Client: What surface of the target does this nanobody cover?

Consultant: It covers strands and adjoining loops of Butyrophilin 3 from Cypriniformes, where aromatic and charged side chains lie together. All structures and outcomes here are computed predictions, with no experimental check.

Client: These are the sequences, each numbered sequentially, with no antibody numbering scheme.

Target: MKFICVTLLIISGITDSRSEQYKVVGPTDPVFAAAGEDVILPCSVKPNISVVDMRVEWFRPDLKDSQVHLYDDHVDKYTDQIQSYRGRTELNNQELQRGNASLKLSSVRVSDEGRYKCFIQSKYQYDDTTVNVSVEGE

Starting nanobody: QVQLQESGGGLVQAGGSLRLSCAASGNIDSSTAMGWYRQAPGKEREFVAGIRGTVASYADSVKGRFTISRDNAKNTVYLQMNSLKPEDTAVYYCAARDLARDETYWGQGTQVTVSS

Backbone model:
Amino acid sequence: MKFICVTLLIISGITDSRSEQYKVVGPTDPVFAAAGEDVILPCSVKPNISVVDMRVEWFRPDLKDSQVHLYDDHVDKYTDQIQSYRGRTELNNQELQRGNASLKLSSVRVSDEGRYKCFIQSKYQYDDTTVNVSVEGE
Amino acid sequence: QVQLQESGGGLVQAGGSLRLSCAASGNIDSSTAMGWYRQAPGKEREFVAGIRGTVASYADSVKGRFTISRDNAKNTVYLQMNSLKPEDTAVYYCAARDLARDETYWGQGTQVTVSS
Repeated sequence: MKFICVTLLIISGITDSRSEQYKVVGPTDPVFAAAGEDVILPCSVKPNISVVDMRVEWFRPDLKDSQVHLYDDHVDKYTDQIQSYRGRTELNNQELQRGNASLKLSSVRVSDEGRYKCFIQSKYQYDDTTVNVSVEGE
Repeated sequence: QVQLQESGGGLVQAGGSLRLSCAASGNIDSSTAMGWYRQAPGKEREFVAGIRGTVASYADSVKGRFTISRDNAKNTVYLQMNSLKPEDTAVYYCAARDLARDETYWGQGTQVTVSS
């Protein structure tokens, strides 16, 4: 897989992501999670260009201090993360290369239920999508 | 509801500068993504520049010549346009992306004309 990605990046069709436009896409239906389990909040770009060099922000727009997870400058940053999400959020770095910015949320709580935004900003544009999370149980 | 009012457009010689302003009213804050788009006659509206918080994005065609900035106290976003070219001639639109309501608001546009 890594060799395929490198080869495709050399071919101009793979590197068409430089100034190319993209859309941020997520599910149309709610994501269901069981309390105490892990869940994936889907978010990706179309076309499937790398988001490794982009800013990926997951947040809850209905909260004042709303940051759930920030990936920026090729690293995850936790300075402004909502305290209750500390240690429970993860992006898959290999999947970022494939345009997949889905968030793993571990040990889900009932209080995690709500609207999430996935906001992806490159040097050339930005776009966003909404993921609604329903938490079952407890 | 967000209302946007652009100003600062006009006629300028190639190589010159203009500063566009977009005053916003209504429920916006620093987390709102604010941006500029432009549309030349017979062409589709295209992204020019945008900012959310302190992070800015620029279309390739304007990178290095245009600067977007924001004054949160005045609810105003600015586009400083330097080294203007005739190809920059367009109606410039301000846009506000309200992420909480999943809505985009547009201004009515301001004409920029760059004469050679």

The first mutant combines p.Ala33Val in CDR1 and p.Arg52Tyr in CDR2. Ala33 touches target Phe119 and Tyr126, while Arg52 forms a salt bridge with target Glu57 and rests against Phe59 and Phe119. What happens?

Consultant: It outperforms the start in silico and becomes the parent sequence. Val33 keeps both aromatic partners, and Tyr52 keeps only Phe119. Packing may matter more here than the salt bridge, but neither substitution is isolated.

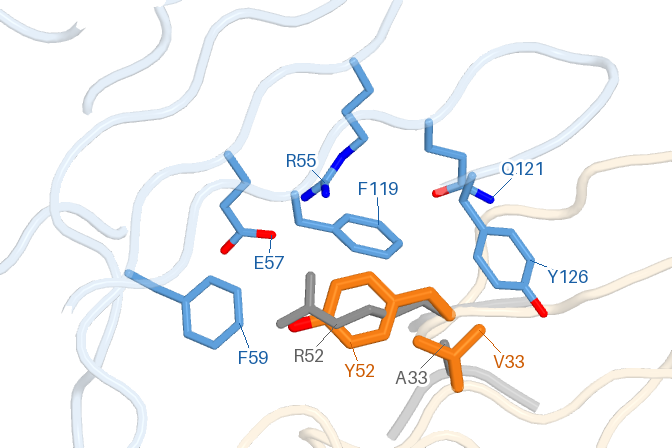
Substitutions p.Arg52Tyr and p.Ala33Val near target Glu57, Phe119 and Tyr126, with old side chains gray, new ones orange and target residues blue. In every panel, a dashed line is a polar contact in that particular model; the text goes by what most predictions agree on, which may be fewer bonds.

Client: And p.Ala100Arg in CDR3, where the backbone hydrogen-bonds to target Arg115?

Consultant: The predicted effect is neutral, so the parent sequence stays. Arg100 keeps that bond, touches target Pro61 and hydrogen-bonds to its backbone, without evident gain.

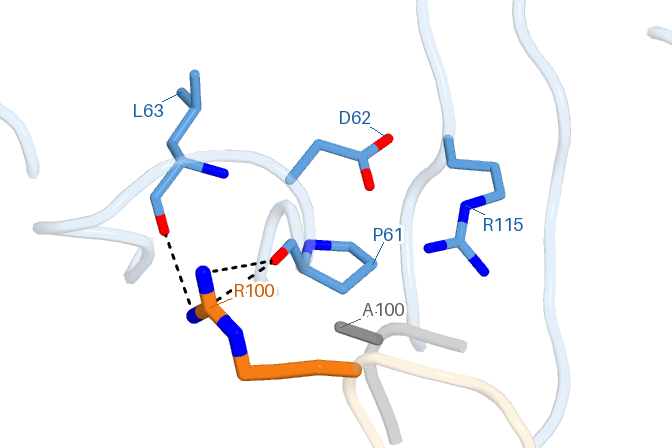
Substitution p.Ala100Arg near target Pro61 and Arg115.

Client: Ala56 in CDR2 only grazes target Gln121 and Lys123. What about p.Ala56Ile?

Consultant: It underperforms badly in silico, with no reliable placement on the target. A branched side chain may crowd this loop, though the contacts cannot show that.

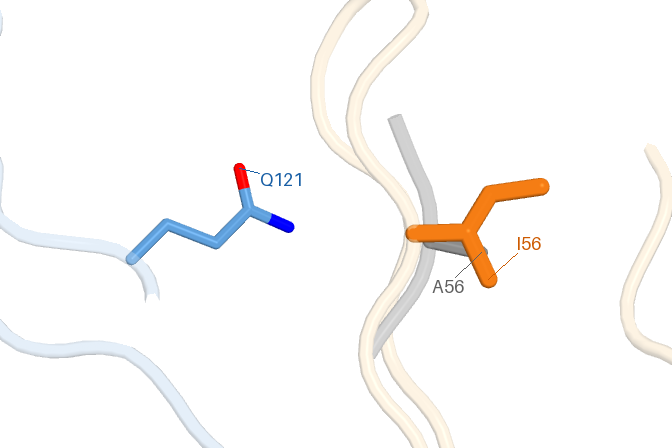
Substitution p.Ala56Ile, laid onto the earlier pose, near target Gln121.

Client: Next come p.Val55Trp and p.Tyr58Leu in CDR2. Val55 touches target Gln121 and bonds to it through the backbone; Tyr58 shares a backbone hydrogen bond with target Lys123.

Consultant: The predicted effect is negative. Both bonds survive, and Trp55 also reaches target Arg55 and Ser122, so the contacts leave the decline unexplained.

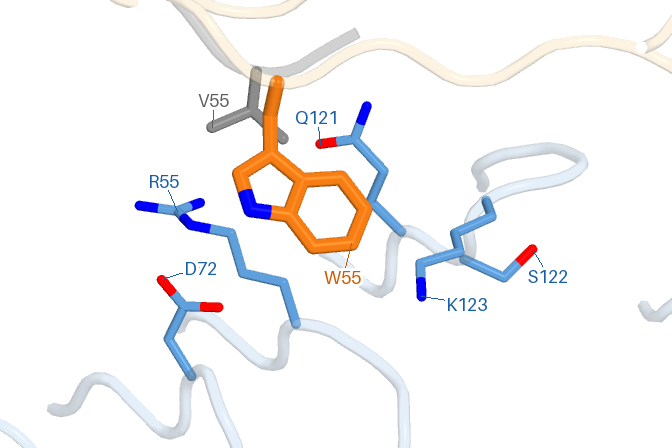
Substitution p.Val55Trp near target Arg55, Gln121 and Ser122.

Client: Ser31 in CDR1 has no lasting contact with the target. How does p.Ser31Leu fare?

Consultant: This mutant outperforms the parent sequence in silico and replaces it. Leu31 settles against target Phe59 and Pro61, probably covering a nonpolar patch that the small, polar serine leaves open.

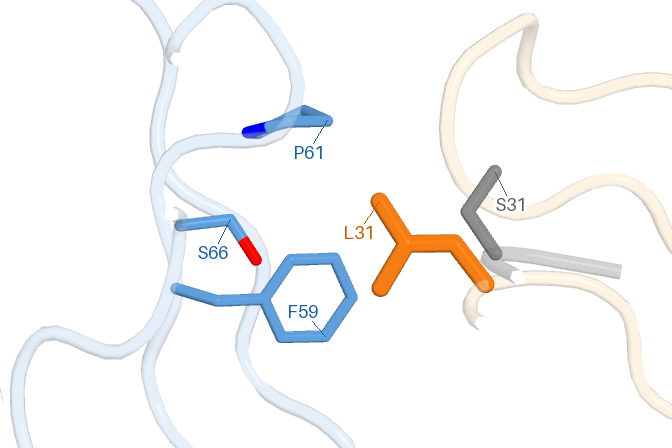
Substitution p.Ser31Leu near target Phe59 and Pro61.

Client: What about p.Tyr52Phe with p.Ser57Gly? Tyr52 leans on target Phe119. Ser57, also in CDR2, hydrogen-bonds to target Gln121 and the Ser122 backbone, and touches Tyr124 and Gln125.

Consultant: The predicted effect is strongly negative, and no dependable pose emerges. Both substitutions remove a hydroxyl. Serine's hydrogen bonds make it the likelier loss, but that is an inference.

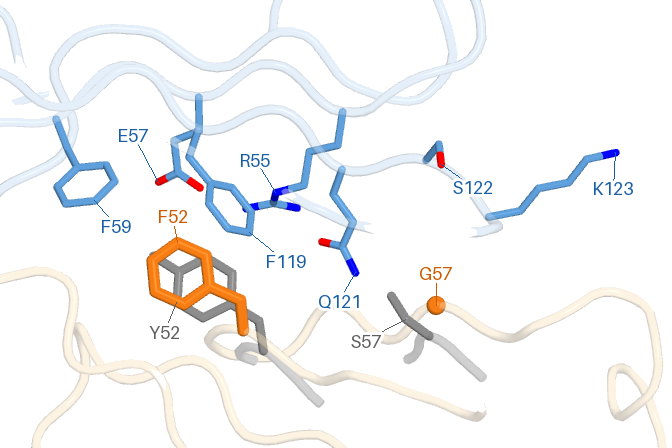
Substitutions p.Ser57Gly and p.Tyr52Phe near target Phe119, Gln121 and Ser122.

Client: Suppose p.Ser57Phe accompanies p.Ala100Gly, changing that hydrogen-bonding serine and the alanine bonded to target Arg115?

Consultant: The pair underperforms by a wide margin in silico. Gly100 keeps its bond. Phe57 touches target Gln121 and Lys123 through Tyr126 but makes no hydrogen bonds. Binder Val55 loses Gln121, and Tyr126 trades contact with binder Phe47 for Arg97. The ring may be disrupting a close polar fit.

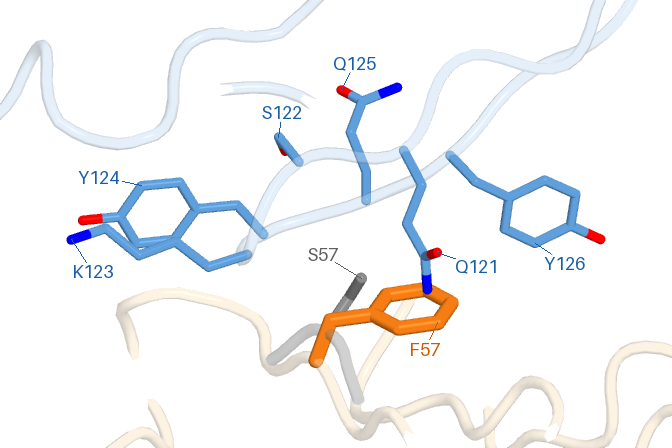
Substitution p.Ser57Phe near target Gln121 through Tyr126.

Client: And p.Tyr52Arg with p.Ala100Ile, at the positions meeting target Phe119 and Arg115?

Consultant: Here the predicted effect is negative. Arg52 regains the salt bridge to target Glu57 and still touches Phe119, while Ile100 keeps the backbone bond. Tyrosine may suit this aromatic neighbor better, although isoleucine could share the blame.

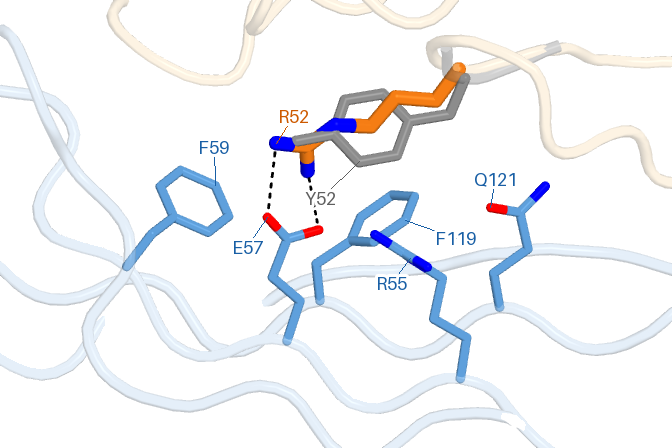
Substitution p.Tyr52Arg near target Glu57 and Phe119.

Client: Another mutant carries p.Val55Leu and p.Asp102Tyr. Val55 holds target Gln121; Asp102 in CDR3 forms a salt bridge with target Lys117, close to the like charge of Asp128.

Consultant: In silico it underperforms severely, and its position on the target is uncertain. Losing the charge pair is a plausible cause, as is extra bulk at either site.

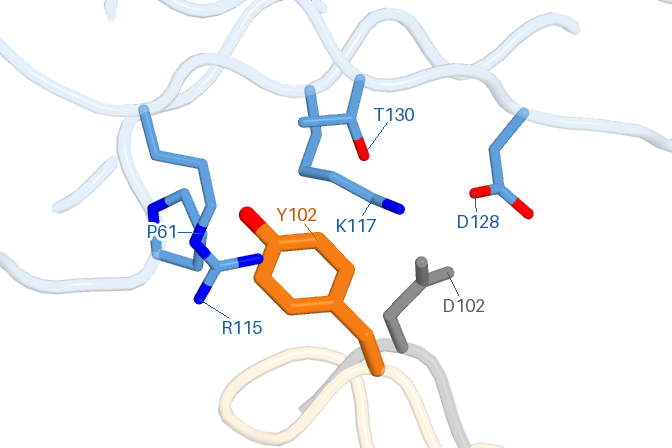
Substitution p.Asp102Tyr, laid onto the earlier pose, near target Lys117 and Asp128.

Client: What of p.Gly35Thr with p.Asp102Ser? Gly35 in CDR1 just brushes target Tyr126, and Asp102 pairs with Lys117.

Consultant: The predicted effect is heavily negative. Thr35 hydrogen-bonds to Tyr126, and Ser102 and the Leu99 backbone to Lys117, but the salt bridge is gone. Binder Phe47 shifts from Tyr126 to Tyr124, Ser57 loses Gln125, and binder Lys63 nears target Lys123. The new bonds apparently cannot offset these changes.

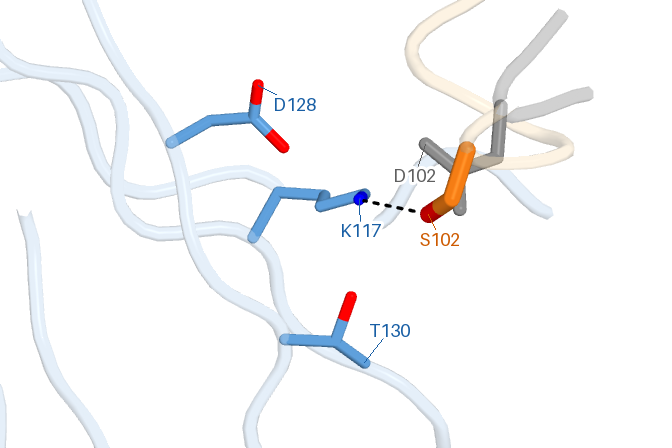
Substitution p.Asp102Ser near target Lys117 and Asp128.

Client: Now p.Tyr52Arg with p.Ser57Pro, replacing the ring on target Phe119 and the serine bonded to Gln121 and Ser122?

Consultant: This one greatly underperforms in silico. Arg52 pairs with target Glu57 but leaves Phe119. Pro57 touches Gln121 and Tyr124 through Tyr126 without hydrogen bonds, and binder Val55 loses its bond to Gln121. Proline cannot donate hydrogen bonds, which probably contributes.

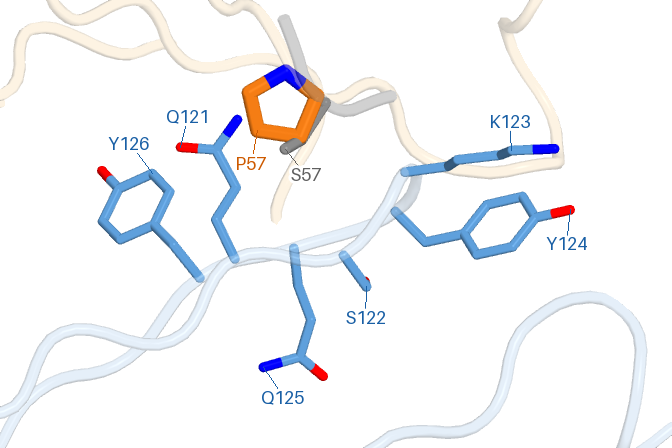
Substitution p.Ser57Pro near target Gln121 through Tyr126.

Client: How about p.Val33Ala with p.Ala100Arg? Val33 contacts target Phe119 and Tyr126, and Ala100 has its backbone bond to Arg115.

Consultant: The predicted effect is positive, making this the parent sequence. Ala33 touches only Tyr126, Arg100 adds its contact and hydrogen bond with Pro61, and binder Asp102 now also rests against Lys117. Arginine alone was neutral before Leu31 arrived, so the gain may come from alanine or from the combination.

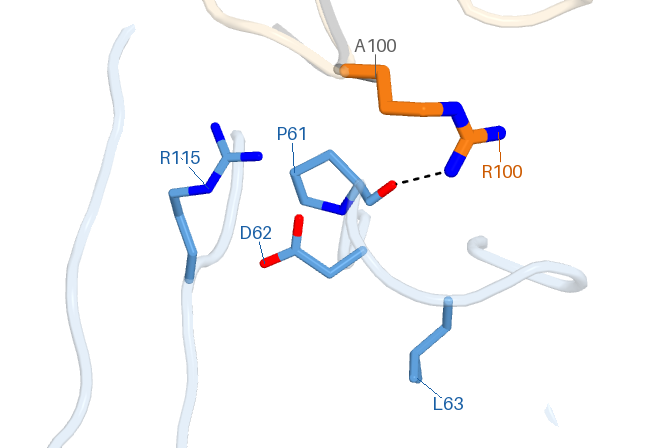
Substitution p.Ala100Arg near target Pro61 and Arg115.

Client: Consider p.Ser57Lys with p.Leu99Val. Ser57 bonds to target Gln121 and Ser122, while Leu99 in CDR3 lies against Phe59, Phe119 and Asp128.

Consultant: The mutant falls far short in silico, underperforming in a different pose. Lys57 merely skims target Thr15, and Val99 exchanges Phe59 for Tyr126. A long, charged side chain probably cannot fit serine's site, though the shorter valine may also matter.

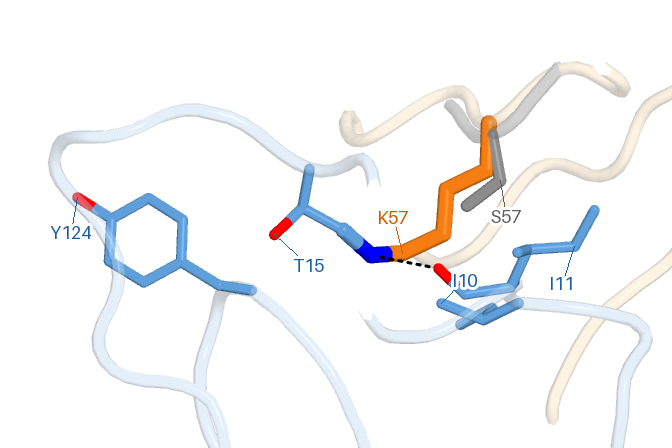
Substitution p.Ser57Lys, with the old binder laid onto the new pose, near target Thr15 and Tyr124.

Client: What does p.Asp102Ser do alone, given that aspartate touches target Lys117 and pairs with its charge?

Consultant: Its predicted effect is negative. Ser102 hydrogen-bonds to Lys117, and binder Asp60 picks up target Ser19. The salt bridge seems worth more than a neutral bond, despite nearby Asp128.

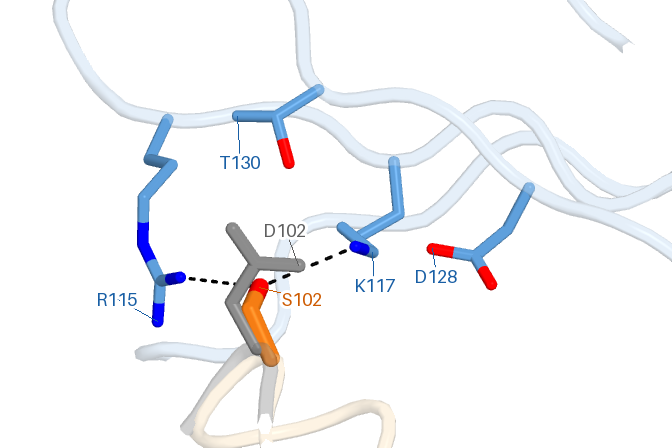
Substitution p.Asp102Ser near target Arg115, Lys117 and Asp128.

Client: And p.Ile51Thr with p.Tyr52Arg in CDR2? Ile51 hardly reaches target Tyr126, and Tyr52 sits on Phe119.

Consultant: They underperform drastically in silico. Thr51 stays peripheral. Arg52 meets Phe119 and Glu57 but approaches the positive target Arg55, and binder Val55 loses its bond to Gln121. Repulsion or a less well supported loop could be responsible.

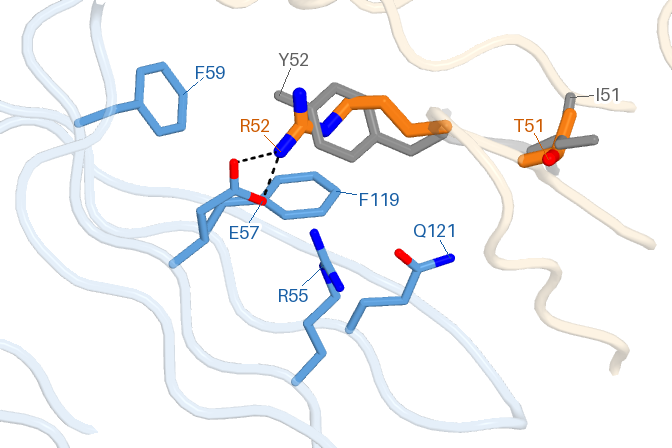
Substitutions p.Tyr52Arg and p.Ile51Thr near target Arg55, Glu57 and Phe119.

Client: What about p.Tyr58Arg, where the backbone bonds to target Lys123?

Consultant: The predicted effect is negligible, and the parent sequence stands. Arg58 keeps the bond, which presumably depends little on the side chain.

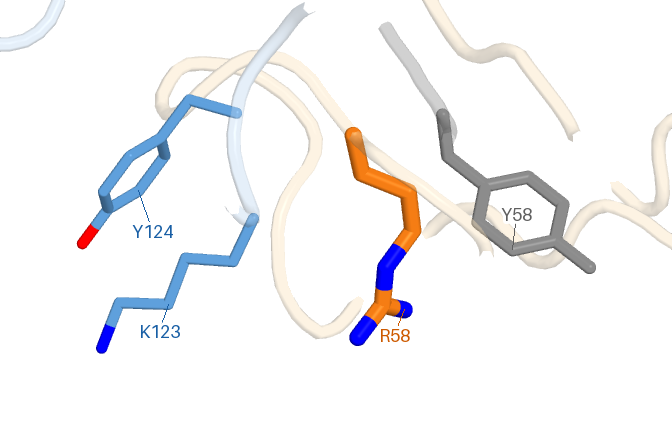
Substitution p.Tyr58Arg near target Lys123 and Tyr124.

Client: Which design comes out best overall?

Consultant: The one carrying p.Ser31Leu, p.Arg52Tyr and p.Ala100Arg. It far outperforms the start in silico, with a confidently predicted interface.

Final nanobody: QVQLQESGGGLVQAGGSLRLSCAASGNIDSLTAMGWYRQAPGKEREFVAGIYGTVASYADSVKGRFTISRDNAKNTVYLQMNSLKPEDTAVYYCAARDLRRDETYWGQGTQVTVSS

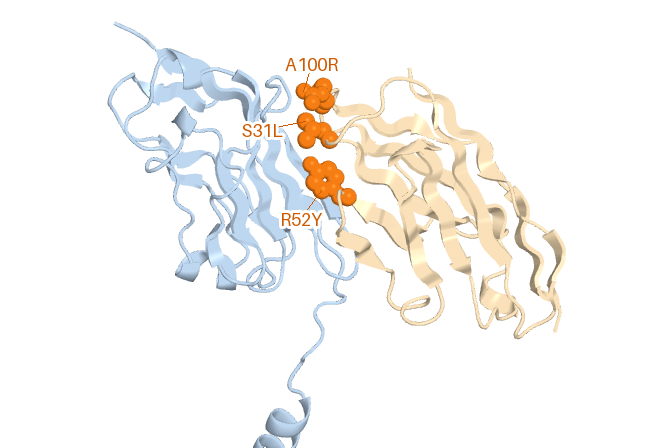
The final complex, with the target pale blue, the binder pale orange and side chains that differ from the start as orange spheres.

Client: So what does this target want from a binder?

Consultant: The predictions favor nonpolar cover for its exposed rings: Leu31 on target Phe59 and Pro61, Tyr52 on Phe119, Leu99 on both phenylalanines, and Ala33 and framework Phe47 on Tyr126. They favor a small hydrogen-bonding serine at binder position 57, with Val55 and position 58 making backbone bonds to target Gln121 and Lys123. In CDR3, Asp102 pairs with target Lys117, Arg97 with Asp128, and Arg100 reaches Pro61.

They disfavor bulk at binder position 56 and loss of the charge at 102. Replacing Ser57, enlarging Val55 and restoring Arg52 also look unfavorable, though those changes appear only alongside other substitutions.